Interviewer: The target is an SRPBCC family protein from an Actinomycetes bacterium.

Target sequence: MPPRPSYRTFVVERHIGAPRVVVWETLLDFLFEVAHGYTVPGDPPPHGPGAEIHFRLGQWDLVERTLTLEPPWRRVYEIVAGAPVKLYQATTALRDDGDECLFVWSYLADIHNDGSSDDFLERARAAITAAADMVVARVQ

Starting nanobody, numbered sequentially: QVQLQESGGGLVQAGGSLRLSCAASGSITGPYQWTWYRQAPGKQREWVATMPSKVPNKYASSVEGRFTLSRDNAKNTVYLQMNSLKPEDTAVYYCNLYIKSRNYWGQGTQVTVSS

This is the structural model for those sequences.
Amino acid sequence: MPPRPSYRTFVVERHIGAPRVVVWETLLDFLFEVAHGYTVPGDPPPHGPGAEIHFRLGQWDLVERTLTLEPPWRRVYEIVAGAPVKLYQATTALRDDGDECLFVWSYLADIHNDGSSDDFLERARAAITAAADMVVARVQ
Amino acid sequence: QVQLQESGGGLVQAGGSLRLSCAASGSITGPYQWTWYRQAPGKQREWVATMPSKVPNKYASSVEGRFTLSRDNAKNTVYLQMNSLKPEDTAVYYCNLYIKSRNYWGQGTQVTVSS
Repeated sequence: MPPRPSYRTFVVERHIGAPRVVVWETLLDFLFEVAHGYTVPGDPPPHGPGAEIHFRLGQWDLVERTLTLEPPWRRVYEIVAGAPVKLYQATTALRDDGDECLFVWSYLADIHNDGSSDDFLERARAAITAAADMVVARVQ
Repeated sequence: QVQLQESGGGLVQAGGSLRLSCAASGSITGPYQWTWYRQAPGKQREWVATMPSKVPNKYASSVEGRFTLSRDNAKNTVYLQMNSLKPEDTAVYYCNLYIKSRNYWGQGTQVTVSS
């Protein structure tokens, strides 16, 4: 009998006092800056599908790949290398709220059943939370 | 307001070398990256190599070990050294600069590798 999947999810939500197009551009600029650019540009360049960001999170050298880019509201990406997980897919999404917006950053991970994923996901939750707060701060 | 000009293309025999240049005019401030693409007739544009600002350069698998990026900051110029050229490298080569949320493209330079 195959082992059952051990999925983990996480969501950060922030209400931001700015239109979603402003937040969208701020998010993309933030990602470009913290990654020091894309090591593989996407299509359309640089942010589009196929874009790869290489960065270090704690002890892990990660490669993230953009799967979907739907300006001004949705970006889906995955970690394709470097993380101790079987799967890590994440979404940043924006929804209008009048002249302001709701910003959501979430992931789904399929983990190793030996506990090796836990430290990584703790760091990932902290990193996403900090990144969301930095996007909020850059807009203000 | 950045303008890019590629140069250094031409006709070369297989096994030979060329050095492409991409010179930028105008103000280049803030985070940026340089990328080379190529496009052969009837094919889609293909990524060749990227020079990010603070991480190592990266190359498409088809050119790694043969092509090398470098830059001259005083001249606002990036170079693509192409060694061990193959007929399959024949294409128009374009440079791209991404800066301040905008893409800038050169007009392209033709590279033709004869067998």

Designer: All structures and binding outcomes here are predictions, with no affinity measurements behind them.

Interviewer: What happens with Gln33→Ser in the nanobody's CDR1 and Lys58→Val in CDR2?

Designer: The pair is predicted to impair binding severely, and no reliable complex emerges. Gln33 lies against the target's Phe32, Gly37 and Tyr38, hydrogen-bonding to the Tyr38 backbone, while Lys58 meets target Thr39. Shorter side chains may fall short, but either swap could be responsible.

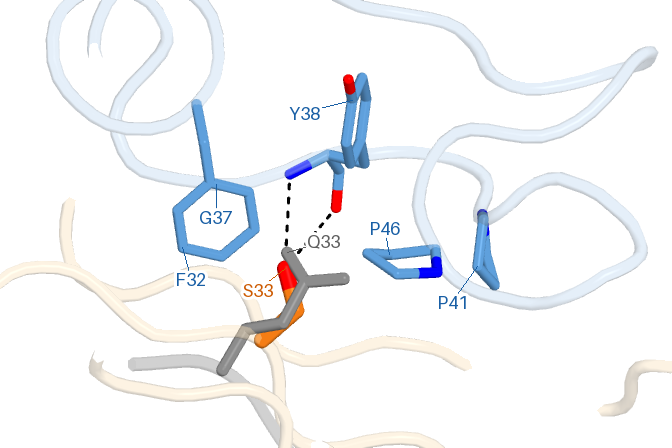
Gln33→Ser near target Phe32, Gly37 and Tyr38, with the old side chain gray, the new one orange and target residues blue. Only one of the repeated predictions is pictured each time, with dashes for its possible hydrogen bonds; the description keeps to bonds found in a majority of the models.

Interviewer: And Pro31→Thr with Tyr32→Leu, both in CDR1?

Designer: Predicted binding is essentially unchanged. Threonine keeps proline's contacts with target Phe32 and Glu33 and adds His36. Leucine, like the tyrosine, only grazes target Phe32. The starting design remains the current lead.

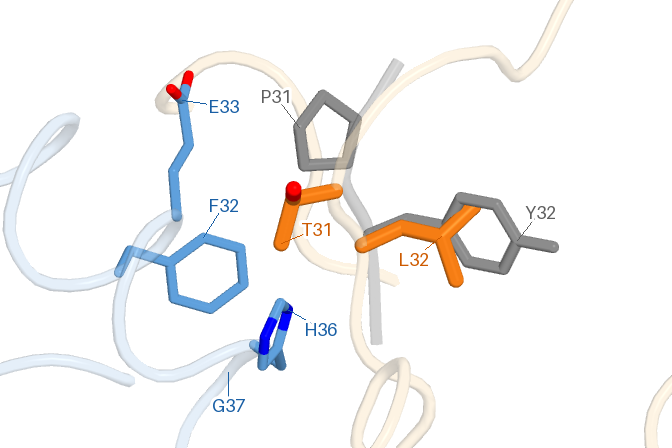
Pro31→Thr and Tyr32→Leu, with target Phe32, Glu33 and His36.

Interviewer: What about Tyr98→Ile in CDR3?

Designer: It underperforms in silico. Tyr98 rests against target Phe32, Pro46 and His47 and hydrogen-bonds to that histidine. Isoleucine loses His47 entirely, though binder Lys100 gains contact with target Asp29. A small branched side chain seems to cover this ring-rich patch poorly.

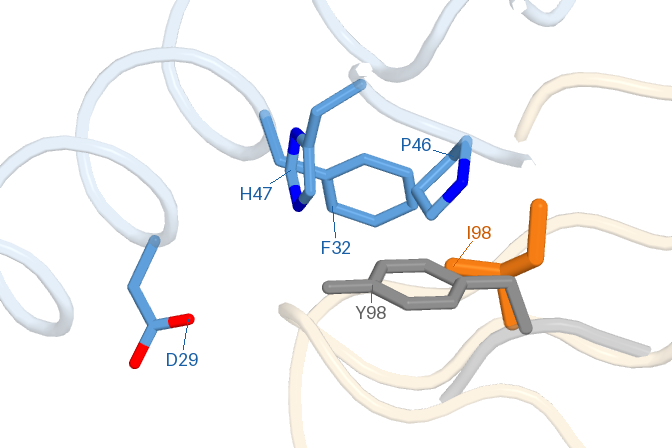
Tyr98→Ile beside target Phe32, Pro46 and His47.

Interviewer: Suppose Tyr98→Trp comes with Thr50→Ser in CDR2?

Designer: That variant scores below the current lead. Tryptophan still reaches target Phe32, Pro46 and His47, without the hydrogen bond. Serine, like threonine, just brushes target Tyr38, Thr39 and Pro41. This pair alone cannot show which swap is costly.

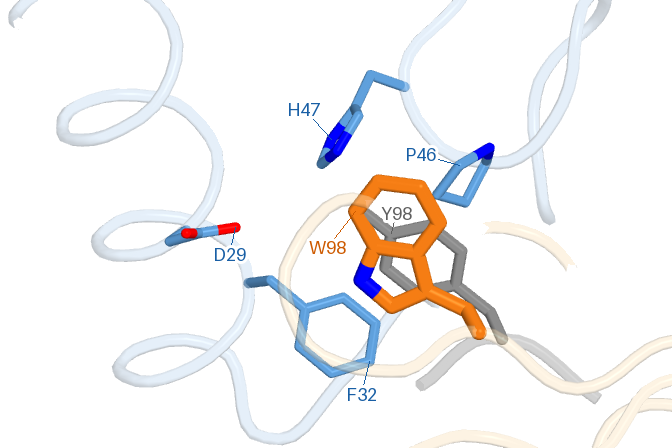
Tyr98→Trp beside target Phe32, Pro46 and His47.

Interviewer: How does Tyr98→Gln fare?

Designer: It is predicted to diminish binding sharply, leaving no trustworthy placement on the target. Glutamine can form hydrogen bonds, but presumably lacks the broad, flat surface that tyrosine offers target Phe32, Pro46 and His47.

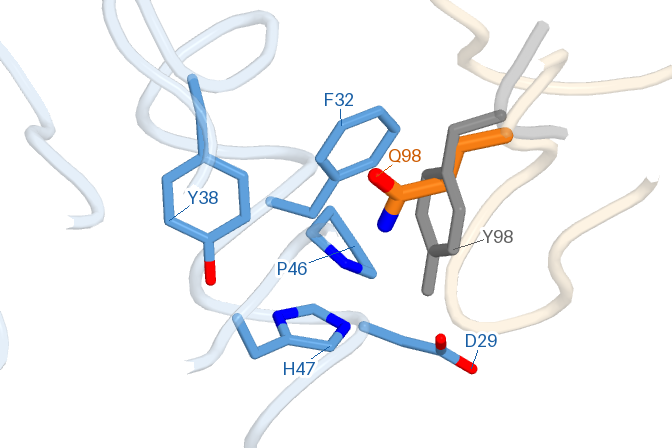
Tyr98→Gln with target Phe32, Pro46 and His47.

Interviewer: And Val55→Glu in CDR2?

Designer: It scores level with the current lead and is not kept. Valine skims target Ala35, His36 and Thr39, whereas glutamate makes fuller contact with His36. This peripheral position appears to tolerate a charge.

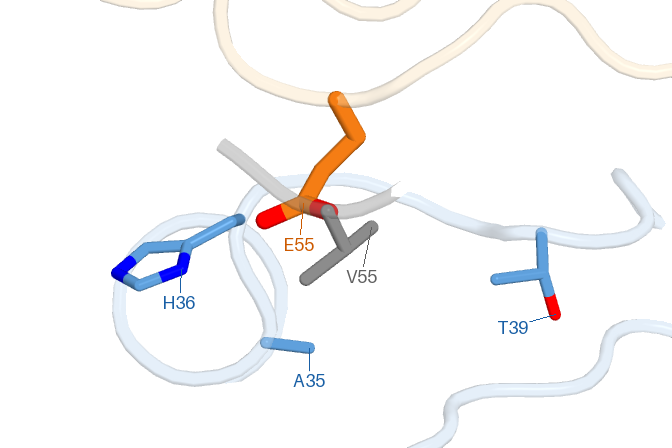
Val55→Glu near target Ala35, His36 and Thr39.

Interviewer: What of Ser53→Ala in CDR2 with Tyr98→Phe?

Designer: Predicted binding holds about steady, so the current lead stays. Alanine loses the backbone-to-backbone hydrogen bond with target His36. Phenylalanine retains target Phe32, Pro46 and His47 but has no hydroxyl to bond with His47. That suggests the ring matters more than its hydroxyl.

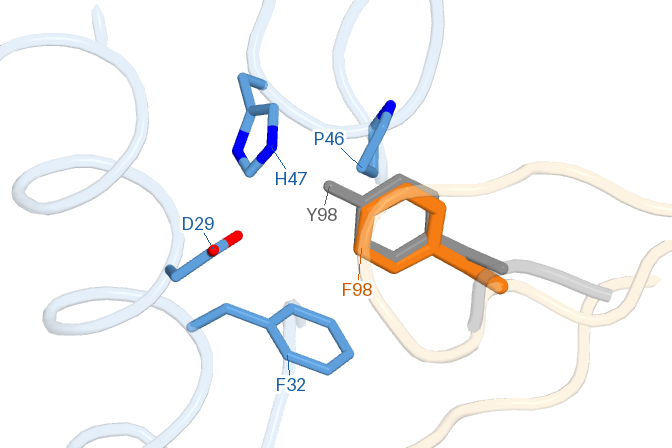
Tyr98→Phe beside target Phe32, Pro46 and His47.

Interviewer: How about Gln33→His with Ser101→Lys in CDR3?

Designer: The combination underperforms in silico. Histidine keeps the hydrogen bond to the target's Tyr38 backbone but no longer nestles against that residue, and binder Pro31 loses target Glu33. Lysine replaces serine's hydrogen bond to target Asp29 with a salt bridge. The CDR1 losses may outweigh it, though neither swap is isolated.

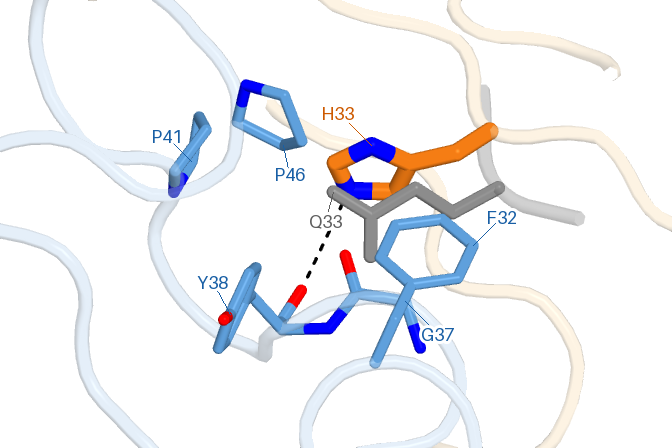
Gln33→His near target Phe32, Gly37 and Tyr38.

Interviewer: What does Asn103→Trp do in CDR3?

Designer: It scores far below the current lead, and the complex cannot be modelled with confidence. Asn103 hydrogen-bonds to the backbone of target Pro45. A bulky indole probably cannot fit where that compact amide sits.

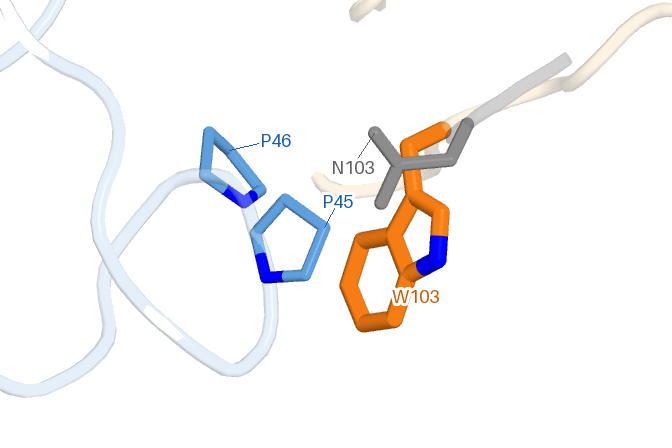
Asn103→Trp near target Pro45 and Pro46.

Interviewer: And Ser53→His?

Designer: Little changes in predicted binding, and the swap is set aside. The backbone hydrogen bond with target His36 persists, the new ring leans against that histidine, and binder Lys54 gains its own backbone bond to it. Bonding through the main chain may leave this side chain free to vary.

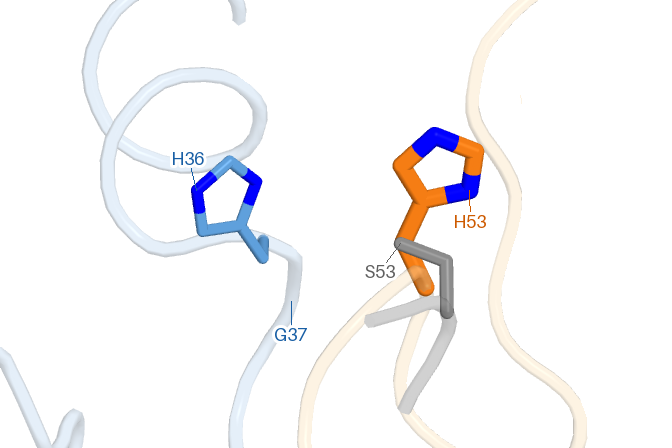
Ser53→His beside target His36 and Gly37.

Interviewer: What about Lys58→Leu with Tyr98→Leu?

Designer: Together they are predicted to impair binding heavily, with no dependable binding arrangement. Leucines replace both the lysine at target Thr39 and the ring at target Phe32, Pro46 and His47. This fits the other nonaromatic swaps at 98, but position 58 may contribute too.

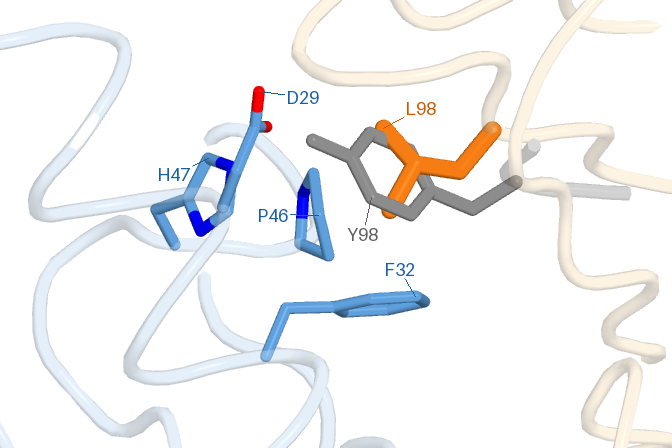
Tyr98→Leu with target Phe32, Pro46 and His47.

Interviewer: How does Pro52→His in CDR2 turn out?

Designer: It is predicted to diminish binding. Proline touches target Thr39, while histidine meets Phe32, His36 and Gly37, hydrogen-bonding to the His36 and Gly37 backbones. Meanwhile binder Pro31 loses target Glu33, Gln33 loses its snug fit against Tyr38, and Lys54 loses His36. The larger residue seems to gain contacts at its neighbors' expense.

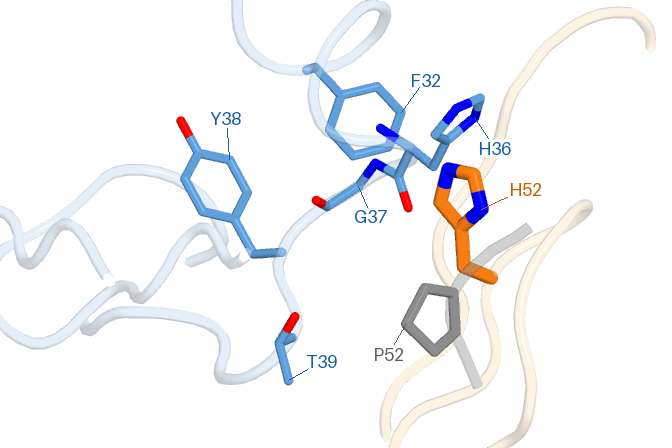
Pro52→His among target Phe32, His36, Gly37 and Thr39.

Interviewer: And Asn103→Gln?

Designer: That scores below the current lead. Glutamine keeps the hydrogen bond to the target's Pro45 backbone and adds contact with Pro46, while binder Ser101 gains a backbone bond to target Asp29. These contacts don't explain the drop, though both replacements at 103 are larger than asparagine.

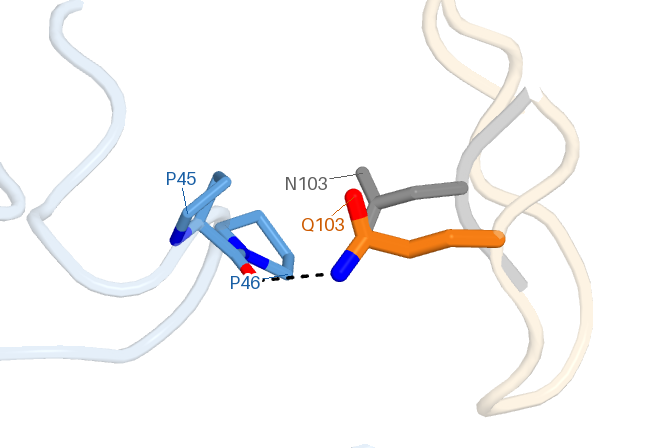
Asn103→Gln near target Pro45 and Pro46.

Interviewer: What about Tyr98→Trp alone?

Designer: It is predicted to boost binding and becomes the current lead. The indole spans target Phe32, Pro46 and His47, and its wider face may compensate for the lost His47 hydrogen bond. Binder Thr35 now meets target Pro41, Tyr37 hydrogen-bonds to the target's Gly42 backbone, and Ser53 settles against target His36, although Ser101 loses its bond to target Asp29. This points to Thr50→Ser as the liability in the earlier pairing.

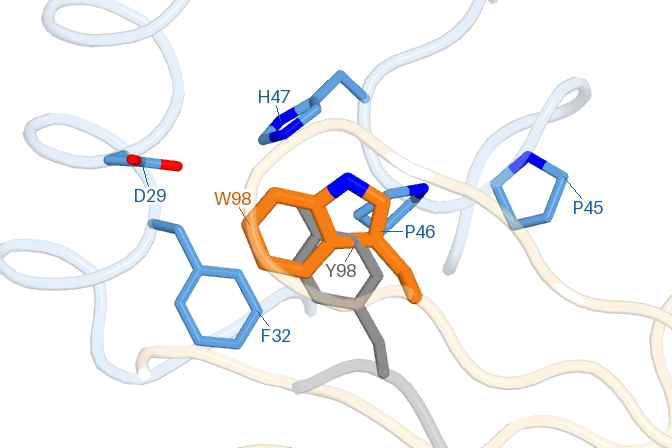
Tyr98→Trp beside target Phe32, Pro45, Pro46 and His47.

Interviewer: With Trp98 in place, what does Tyr32→Phe do?

Designer: The variant underperforms badly in silico. Either ring only grazes target Phe32. Elsewhere, binder Thr35, Trp47 and Pro52 lose target Pro41, Val40 and Tyr38 respectively, while Ser101 gains hydrogen bonds to target Glu25 and Asp29. The nanobody may have shifted. Since leucine was tolerated here in an earlier pair, the missing hydroxyl is no simple explanation.

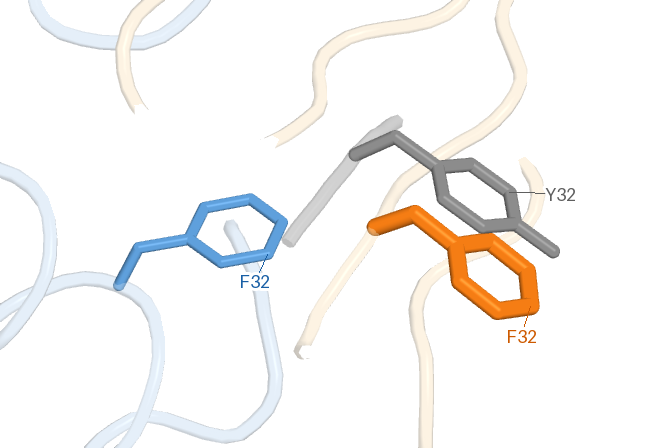
Tyr32→Phe near target Phe32.

Interviewer: And Pro31→Val with Val55→Ile?

Designer: They score below the current lead. Valine keeps proline's contacts with target Phe32 and Glu33, and isoleucine presses more fully against target His36. Binder Ser101 gains bonds to target Asp29, but Thr35, Tyr37 and Pro52 lose their hold on target Pro41, Gly42 and Gly37 respectively. Loosening along that target loop may be the cost.

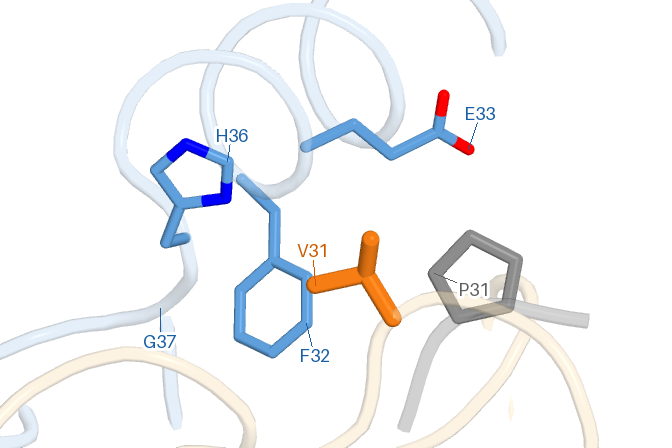
Pro31→Val near target Phe32, Glu33 and His36.

Interviewer: What about Val55→Ile with Lys100→Arg in CDR3?

Designer: This pair is predicted to improve binding and becomes the current lead. Isoleucine again rests on target His36, which valine only skims. Lysine hardly reaches target Asp29, whereas arginine forms a salt bridge, plausibly helped by its broad guanidinium group. Binder Pro52 loses target Tyr38. Neither swap is isolated, so neither gets sole credit.

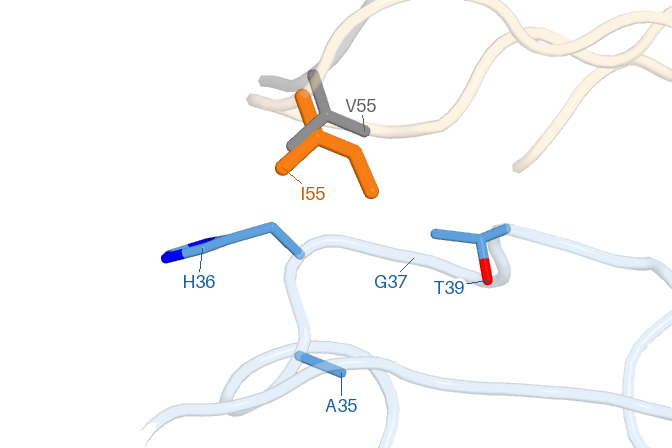
Val55→Ile near target Ala35, His36 and Thr39.

Interviewer: Which design is best overall?

Designer: That one, carrying Val55→Ile, Tyr98→Trp and Lys100→Arg. It scores far above the start in silico, with moderate confidence in its modelled interface.

Final sequence: QVQLQESGGGLVQAGGSLRLSCAASGSITGPYQWTWYRQAPGKQREWVATMPSKIPNKYASSVEGRFTLSRDNAKNTVYLQMNSLKPEDTAVYYCNLWIRSRNYWGQGTQVTVSS

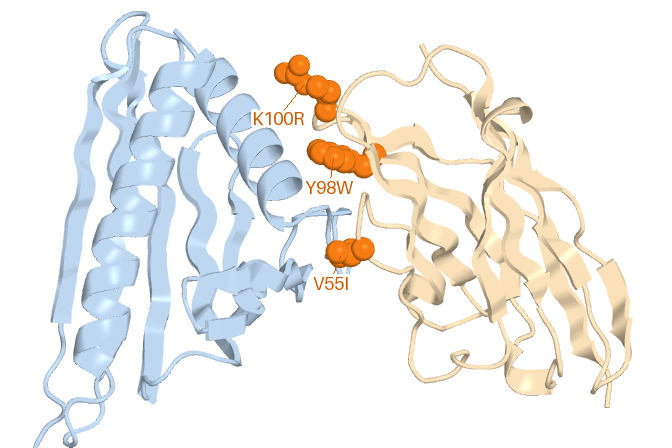
The final complex, with the target pale blue, the nanobody pale orange and side chains that differ from the start as orange spheres.

Interviewer: What does this target want from a binder?

Designer: The predictions favor an aromatic residue at binder position 98, preferably tryptophan, against target Phe32, Pro46 and His47. They favor compact Asn103 at the target's Pro45 backbone, Pro52 beside Gly37, and the pairing of Arg100 at target Asp29 with Ile55 at His36.

The best design also keeps Gln33 bonded to the target's Tyr38 backbone and Lys58 against Thr39, though neither is varied alone. Its framework supplies Trp47 against target Val40 and Pro41, Trp105 against Pro45, and an Arg45 salt bridge to Asp43, none of them varied.

Binder positions 53 and 55 appear tolerant. The predictions argue against nonaromatic residues at 98, larger ones at 103, histidine at 52, phenylalanine at 32 and probably serine at 50. They also warn against trading away contacts along the target's loop from His36 to His47 for new bonds elsewhere.